A single phenylalanine gives this site its character: it is the only aromatic ring in a patch otherwise edged with aspartates and a glutamate, with a little greasy surface between them. The patch belongs to an acyl carrier protein from Cystobacterineae, one of the small proteins that shuttle growing acyl chains between enzymes. The binder is a nanobody, a single antibody domain that reaches its target mainly through three loops, CDR1, CDR2 and CDR3. Everything below, structures and outcomes alike, is computed; nothing has been tested at the bench.

The target's sequence: MNRDALKKTVLDALSTVAPELAPSTLRPDEPLREQLDIDSFDFLQCIVEVDRVLGVSIPEEDYGRLATLDGFVDYLARRLAAPGTQSSLPTQESGR

The starting nanobody: EVQLVESGGGLVQAGGSLRLSCVASGIILGNHRVAWYRQPPGNERDWVATIKRRRTYYADSVKGRFTVSRDNAKNTLYLQMNSLEPEDTATYYCWDVRSRIWGQGTLVTVSS

A model of the two together, with the target as the first chain:
Amino acid sequence: MNRDALKKTVLDALSTVAPELAPSTLRPDEPLREQLDIDSFDFLQCIVEVDRVLGVSIPEEDYGRLATLDGFVDYLARRLAAPGTQSSLPTQESGR
Amino acid sequence: EVQLVESGGGLVQAGGSLRLSCVASGIILGNHRVAWYRQPPGNERDWVATIKRRRTYYADSVKGRFTVSRDNAKNTLYLQMNSLEPEDTATYYCWDVRSRIWGQGTLVTVSS
């Protein structure tokens, strides 16, 4: 999945917890929680939504890496580029 | 058991005002984020306004004309709509972000 698609996924997840989000006004290198006035519960819901869409379970010790839009997207890119499997994702035989 | 019920919609002439209500049951709205959306006929559902604690946010198309508020004692969200235009015609829904529950909607029709 390319970086623009990951960015759209994160923005969509943020919109579920901050419907007033205007993506064009979001500064990608500044803290998301301050810009969107979201608390830790809202942020967790965003993480749950990203897991639902991408299948990427983010452990709590990694939450600090998700503080900005750029950081969130970078984290997801690394998680998806280095799976616990080989590079041939389309050949996974099951929805296991 | 958890419900959001919108009311206050109806037919109003351009330039008029309406106040919508969204009453919650089975949950406490509290100070967390609750929003109004609207779906114009034949179009997608669009965000209108959000309230969290004392902060309010508005879509550009309604800013200055609409005011969102809530009464925690009544567990109710309000949308005061002034200077209504025919383009405001839509079904209006409330959305509780925390519970992810939509109301059933209330129709607002603004005639010229």

Residues are counted straight along each chain. On the target, the phenylalanine is Phe41, and the acids around it are Glu20, Asp37, Asp39 and Asp42. Val17, Ala18 and Pro19 supply the greasy surface. In the starting model, the binder's Arg33 pairs with Glu20 and hydrogen-bonds to the backbone of Leu36 and Asp37. Lys52 also meets Asp37, Val97 rests on Val17 and Pro19, and Arg98 lies against Phe41.

The first design swaps arginine 33 to aspartate, in CDR1. It is expected to make no real difference, so the starting design remains the running best. Arg33's salt bridge to Glu20 and its backbone hydrogen bonds go, and Asp33 sits near Asp42, where like charges should repel. But the binder's Lys52 now forms a salt bridge with Glu20, which may make up for the loss.

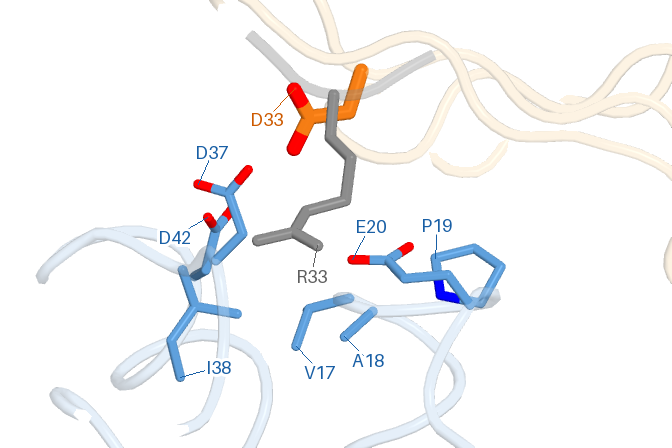
Arginine 33 to aspartate, with the old side chain in gray, the new one in orange and target residues including Glu20, Asp37 and Asp42 in blue. Each close-up shows one of several predicted models, with close polar atoms joined by dashes; a bond that most other predictions lack is treated as absent in the text.

Next, arginine 33 becomes tyrosine. This swap is expected to hurt badly, and it is dropped. Arg33 had combined a charge pair with Glu20 and hydrogen bonds to the target's backbone; with Tyr33 the prediction settles on no reliable arrangement. A likely reason is that a bulky, uncharged ring cannot stand in for that long, charged side chain.

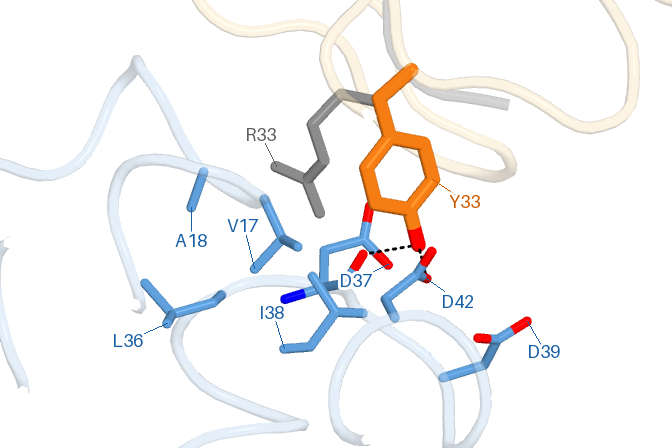
Arginine 33 to tyrosine, shown near the target's Leu36, Asp37 and Asp42.

Another design makes three swaps at once: arginine 33 to phenylalanine in CDR1, with arginine 55 to asparagine and tyrosine 57 to lysine in CDR2. Together they are expected to hurt badly, and none is kept. Before the change, Arg55 only grazes Asp37, while Tyr57 lies against Glu20. No trustworthy pose emerges afterward, and the bundle alone cannot say which swap is to blame. Losing Arg33's charge beside Glu20 is one plausible contributor.

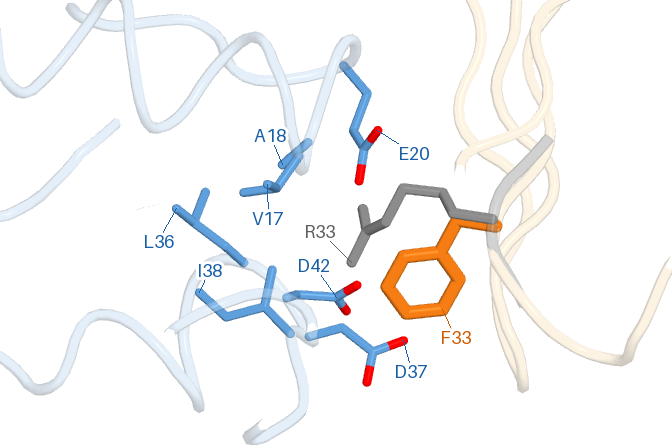
Arginine 33 to phenylalanine from the three-swap design, laid onto the earlier design's pose near Glu20, Asp37 and Asp42.

Then comes arginine 33 to histidine on its own. It, too, is expected to hurt, though less severely than tyrosine, and the running best stands. Histidine is polar but shorter than arginine and usually uncharged, so it probably replaces Arg33's pairing with Glu20 poorly. The new contacts cannot be read with confidence.

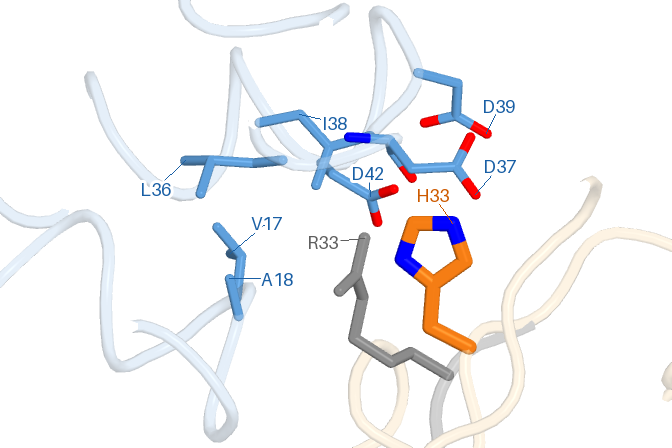
Arginine 33 to histidine, beside the target's Leu36, Asp37 and Asp42.

In CDR2, lysine 52 to glutamate reverses a charge. The design is expected to suffer badly, and lysine stays. Lys52 lies along Asp37 and hydrogen-bonds to its backbone. Glu52 would bring a negative charge to a neighborhood that already holds Asp37, Asp39 and Asp42, so repulsion is the natural inference, even though the predicted pose is too uncertain to show it.

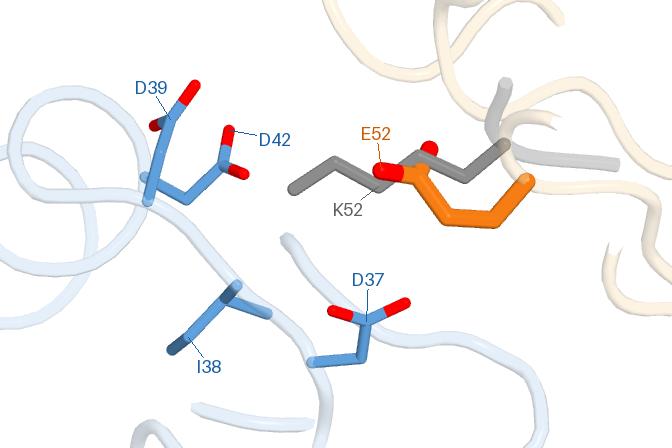
Lysine 52 to glutamate, with the target's Asp37, Asp39 and Asp42.

Tyrosine 57 to lysine, also in CDR2, now gets a design to itself. Little change is expected, and tyrosine is kept. Both side chains lie against Glu20. Lysine's positive charge might be thought an advantage there, but no salt bridge appears in the model, which may be why the swap gains nothing. It also suggests that this swap alone does not account for the three-swap failure.

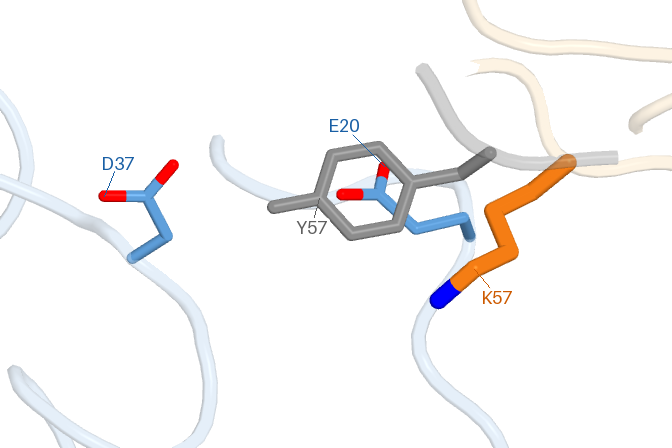
Tyrosine 57 to lysine, near the target's Glu20 and Asp37.

Phenylalanine at position 33 also gets a solo design, replacing arginine. By itself it is expected to hurt badly, and it is not carried forward. The salt bridge to Glu20 and the backbone hydrogen bonds have no counterpart in a side chain that is all hydrocarbon. The pose is again unreliable, but this one swap is enough to produce a loss as large as the earlier trio's.

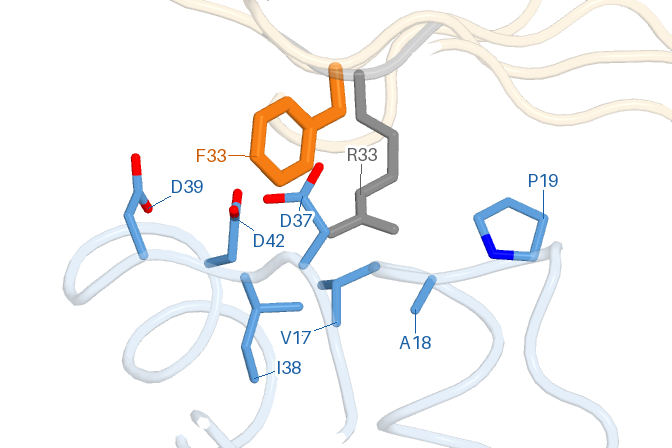
Arginine 33 to phenylalanine as a single swap, near the target's Ala18, Asp37 and Asp42.

Back at position 57, tyrosine becomes phenylalanine, a change of one hydroxyl group. This one is expected to help, and Phe57 joins the running best. The ring rests on Glu20 before and after, so the listed contacts do not explain the gain. Perhaps the hydroxyl was costly to bury without a partner of its own.

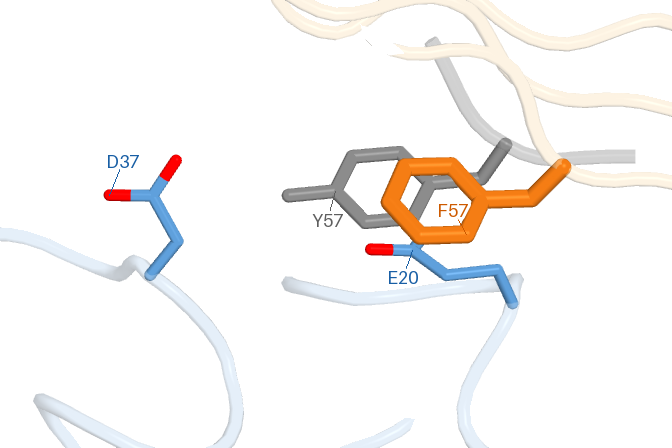
Tyrosine 57 to phenylalanine, beside the target's Glu20 and Asp37.

What if phenylalanine 57 becomes aspartate? The design is expected to hurt, and Phe57 stays. Asp57 still touches Glu20, but now acid faces acid. Lys52 turns to form a salt bridge with Glu20 and gives up its contacts with Asp37, while Arg33 no longer lies against Glu20. Repulsion between the two acids probably outweighs the new salt bridge.

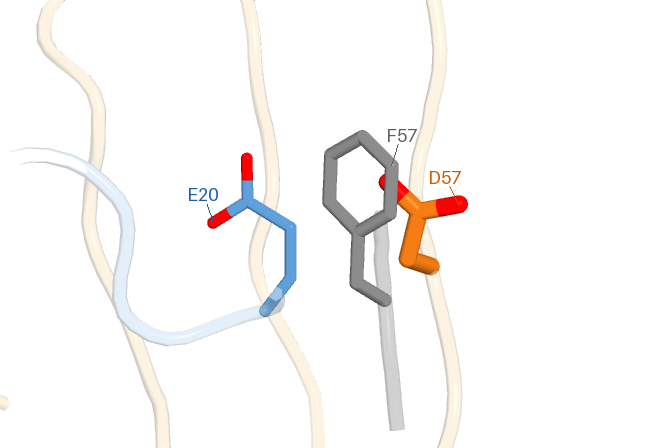
Phenylalanine 57 to aspartate, facing the target's Glu20.

Phenylalanine 57 to proline follows at the same position. It is expected to hurt badly, so the running best does not move. Phe57 offers Glu20 a broad ring; proline is smaller and stiffens the chain it sits in. Either property could be behind the loss, and with no dependable pose the contacts cannot separate them.

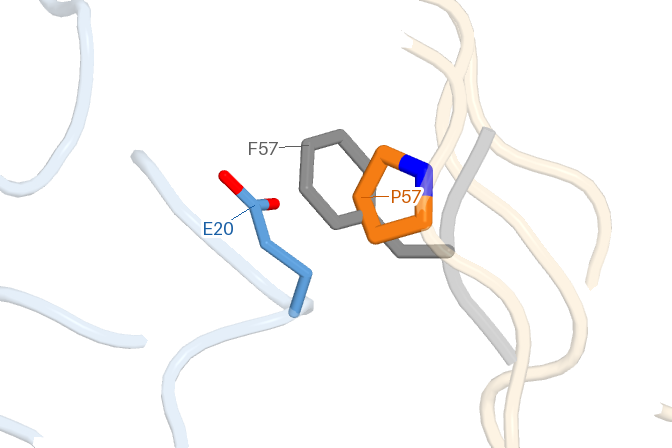
Phenylalanine 57 to proline, near the target's Glu20.

Arginine 53 to glycine removes a whole side chain from CDR2. Even so, it is expected to leave the design about where it was, and arginine is retained. Arg53 had a salt bridge with Asp37, and Gly53 reaches nothing. Arg55, however, picks up a salt bridge with the same aspartate, a likely reason that the loss costs so little.

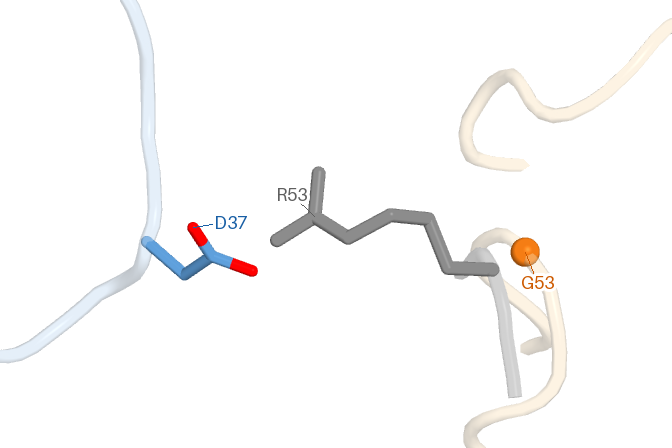
Arginine 53 to glycine, near the target's Asp37.

Threonine 50 to tyrosine puts a large ring in the middle of the interface. It is expected to hurt badly, and threonine remains. Thr50 is a small residue resting on Glu20. Tyrosine is far bulkier, so crowding is a reasonable guess, though the prediction gives no firm view of where the ring would go.

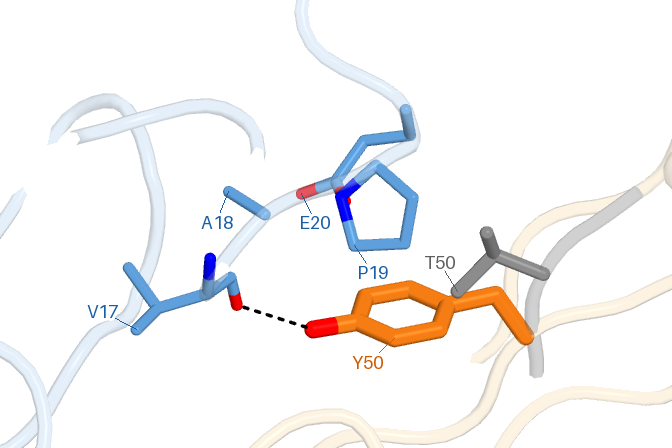
Threonine 50 to tyrosine, among the target's Val17, Ala18, Pro19 and Glu20.

The next design combines glycine 30 to glutamate and asparagine 31 to leucine, both in CDR1, with arginine 53 to glycine in CDR2. The set is expected to help, and all three swaps enter the running best. Neither Glu30 nor Leu31 touches the target, and Gly53 gives up the bond to Asp37. Thr50 does gain a hydrogen bond to Glu20. Since Gly53 alone made little difference, the benefit seems to need one or both CDR1 swaps, but the contacts do not show how.

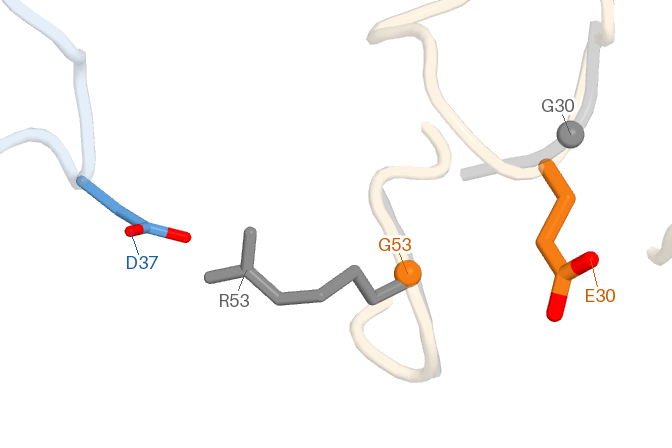
Arginine 53 to glycine and glycine 30 to glutamate from the three-swap design, near the target's Asp37.

In CDR3, arginine 98 to histidine tests the residue beside Phe41. The swap is expected to hurt badly, and arginine stays. In the running best, Arg98 lies on Phe41 and forms salt bridges with Asp39 and Asp42. His98 keeps the ring contact and a hydrogen bond to Asp42, but no salt bridge. Arg33 and Lys52 move in to pair with those acids, apparently without making up for the lost charge.

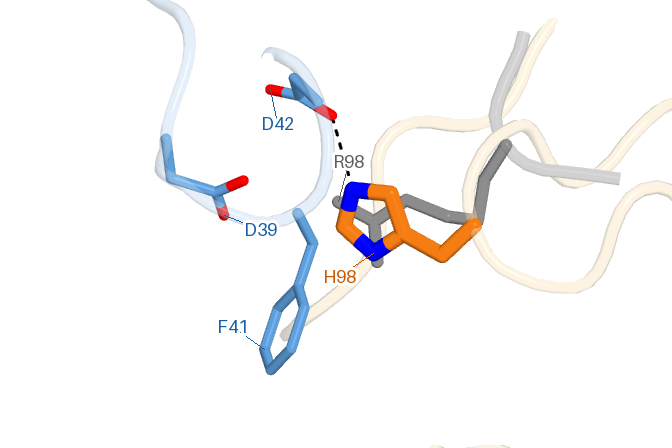
Arginine 98 to histidine, with the target's Asp39, Phe41 and Asp42.

Three more swaps arrive together: threonine 50 to isoleucine in CDR2, and valine 97 to proline and arginine 98 to lysine in CDR3. The combination is expected to hurt badly and is set aside. Thr50 hydrogen-bonds to Glu20, which isoleucine's side chain cannot do; Val97 covers Val17 and Pro19; Arg98 pairs with two aspartates. Any of the three could matter, and without a reliable pose the blame cannot be divided.

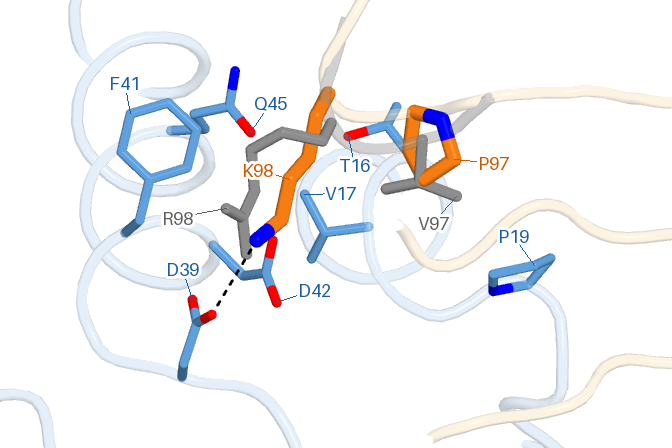
Arginine 98 to lysine and valine 97 to proline from the three-swap design, near the target's Val17, Pro19, Phe41 and Asp42.

Arginine 100 to tyrosine changes the far end of CDR3. It is expected to hurt badly, and arginine is kept. That is more than the contacts would suggest, since Arg100 only brushes Gln45 in the running best. Its positive charge may still favor so acidic a target, but that remains a guess.

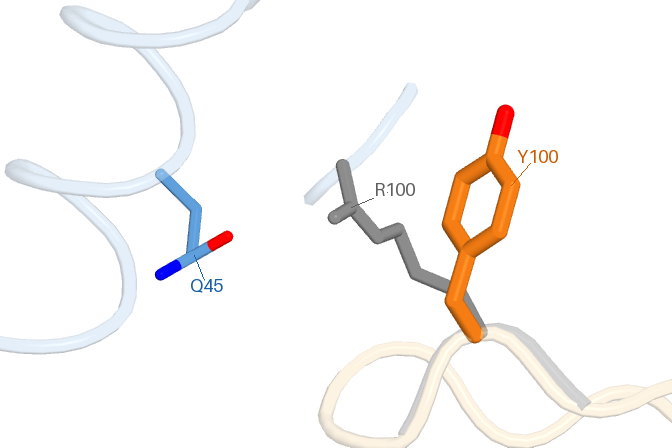
Arginine 100 to tyrosine, laid onto the earlier design's pose near the target's Gln45.

Tryptophan 95 to methionine replaces CDR3's largest side chain with a slimmer, flexible one. The swap is expected to help, and Met95 joins the running best. Trp95 has only a light touch on Thr16 and Pro19, and Met95 has no steady contact at all. Meanwhile, Arg100 gains a hydrogen bond to the backbone of Thr16. Removing a bulky ring that did little may give the loop room to make it.

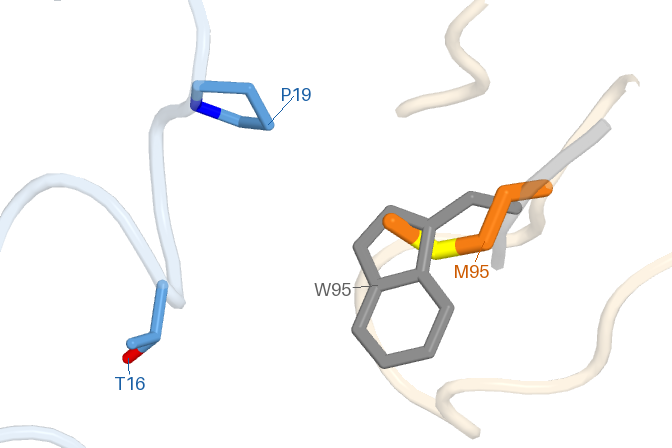
Tryptophan 95 to methionine, near the target's Thr16 and Pro19.

Leucine 29 to isoleucine, in CDR1, trades one greasy side chain for another of the same size. It is expected to change next to nothing, and leucine stays. Neither residue touches the target. Arg100 now hydrogen-bonds to Thr16, with no clear benefit to the design as a whole.

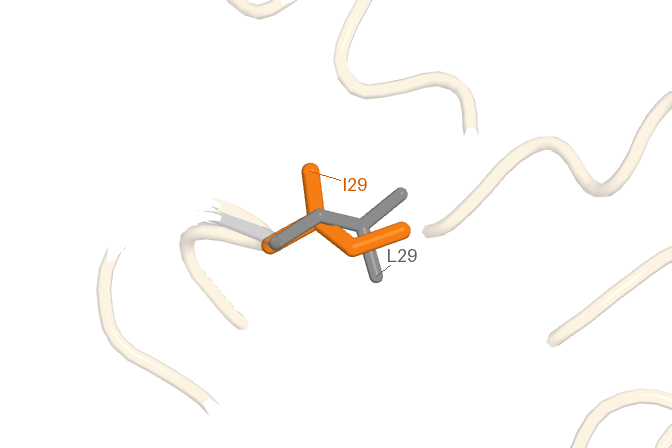
Leucine 29 to isoleucine, with no target residue close enough to be drawn.

The best design overall therefore carries Glu30, Leu31, Gly53, Phe57 and Met95, and it is predicted to be far better than the starting nanobody.

The final nanobody: EVQLVESGGGLVQAGGSLRLSCVASGIILELHRVAWYRQPPGNERDWVATIKGRRTFYADSVKGRFTVSRDNAKNTLYLQMNSLEPEDTATYYCMDVRSRIWGQGTLVTVSS

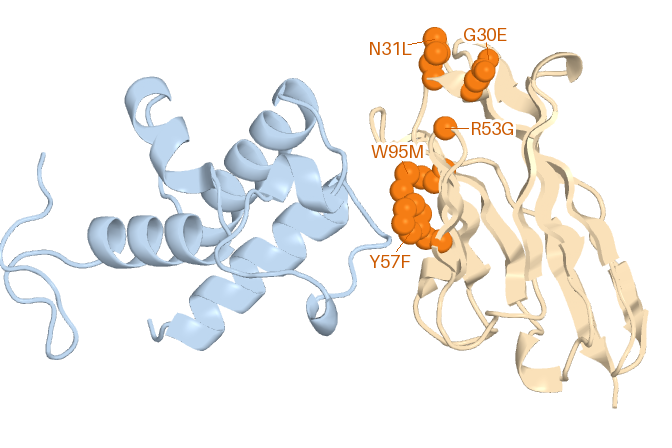
The whole final complex, with the target in pale blue, the binder in pale orange and the side chains that differ from the start as orange spheres.

What does this target want from a binder? Above all, the predictions favor positive charge placed against its acids. Arg98 is the clearest case, lying on Phe41 while pairing with Asp39 and Asp42; histidine there falls well short, and lysine was tried only in a bundle. Lys52 belongs beside Asp37, where a glutamate looks harmful. Arg33 links Glu20 to the backbone of Val17, Leu36 and Asp37. All three ringed replacements at 33 do worse, yet aspartate roughly holds even, so charge is not the whole story. Arg100 is also worth keeping, though its contacts only partly say why.

Around Glu20, the predictions favor a flat, greasy ring at 57, where phenylalanine beats tyrosine and both aspartate and proline lose ground. Position 50 suits a small residue that can hydrogen-bond, and tyrosine looks too large. Val97 covers Val17 and Pro19, but its only replacement came in a bundle, so its importance is less certain. Finally, size is not a virtue in itself: a bulky side chain with little to touch, like Trp95, can be worth trimming, and positions away from the interface, such as 30 and 31, may still matter.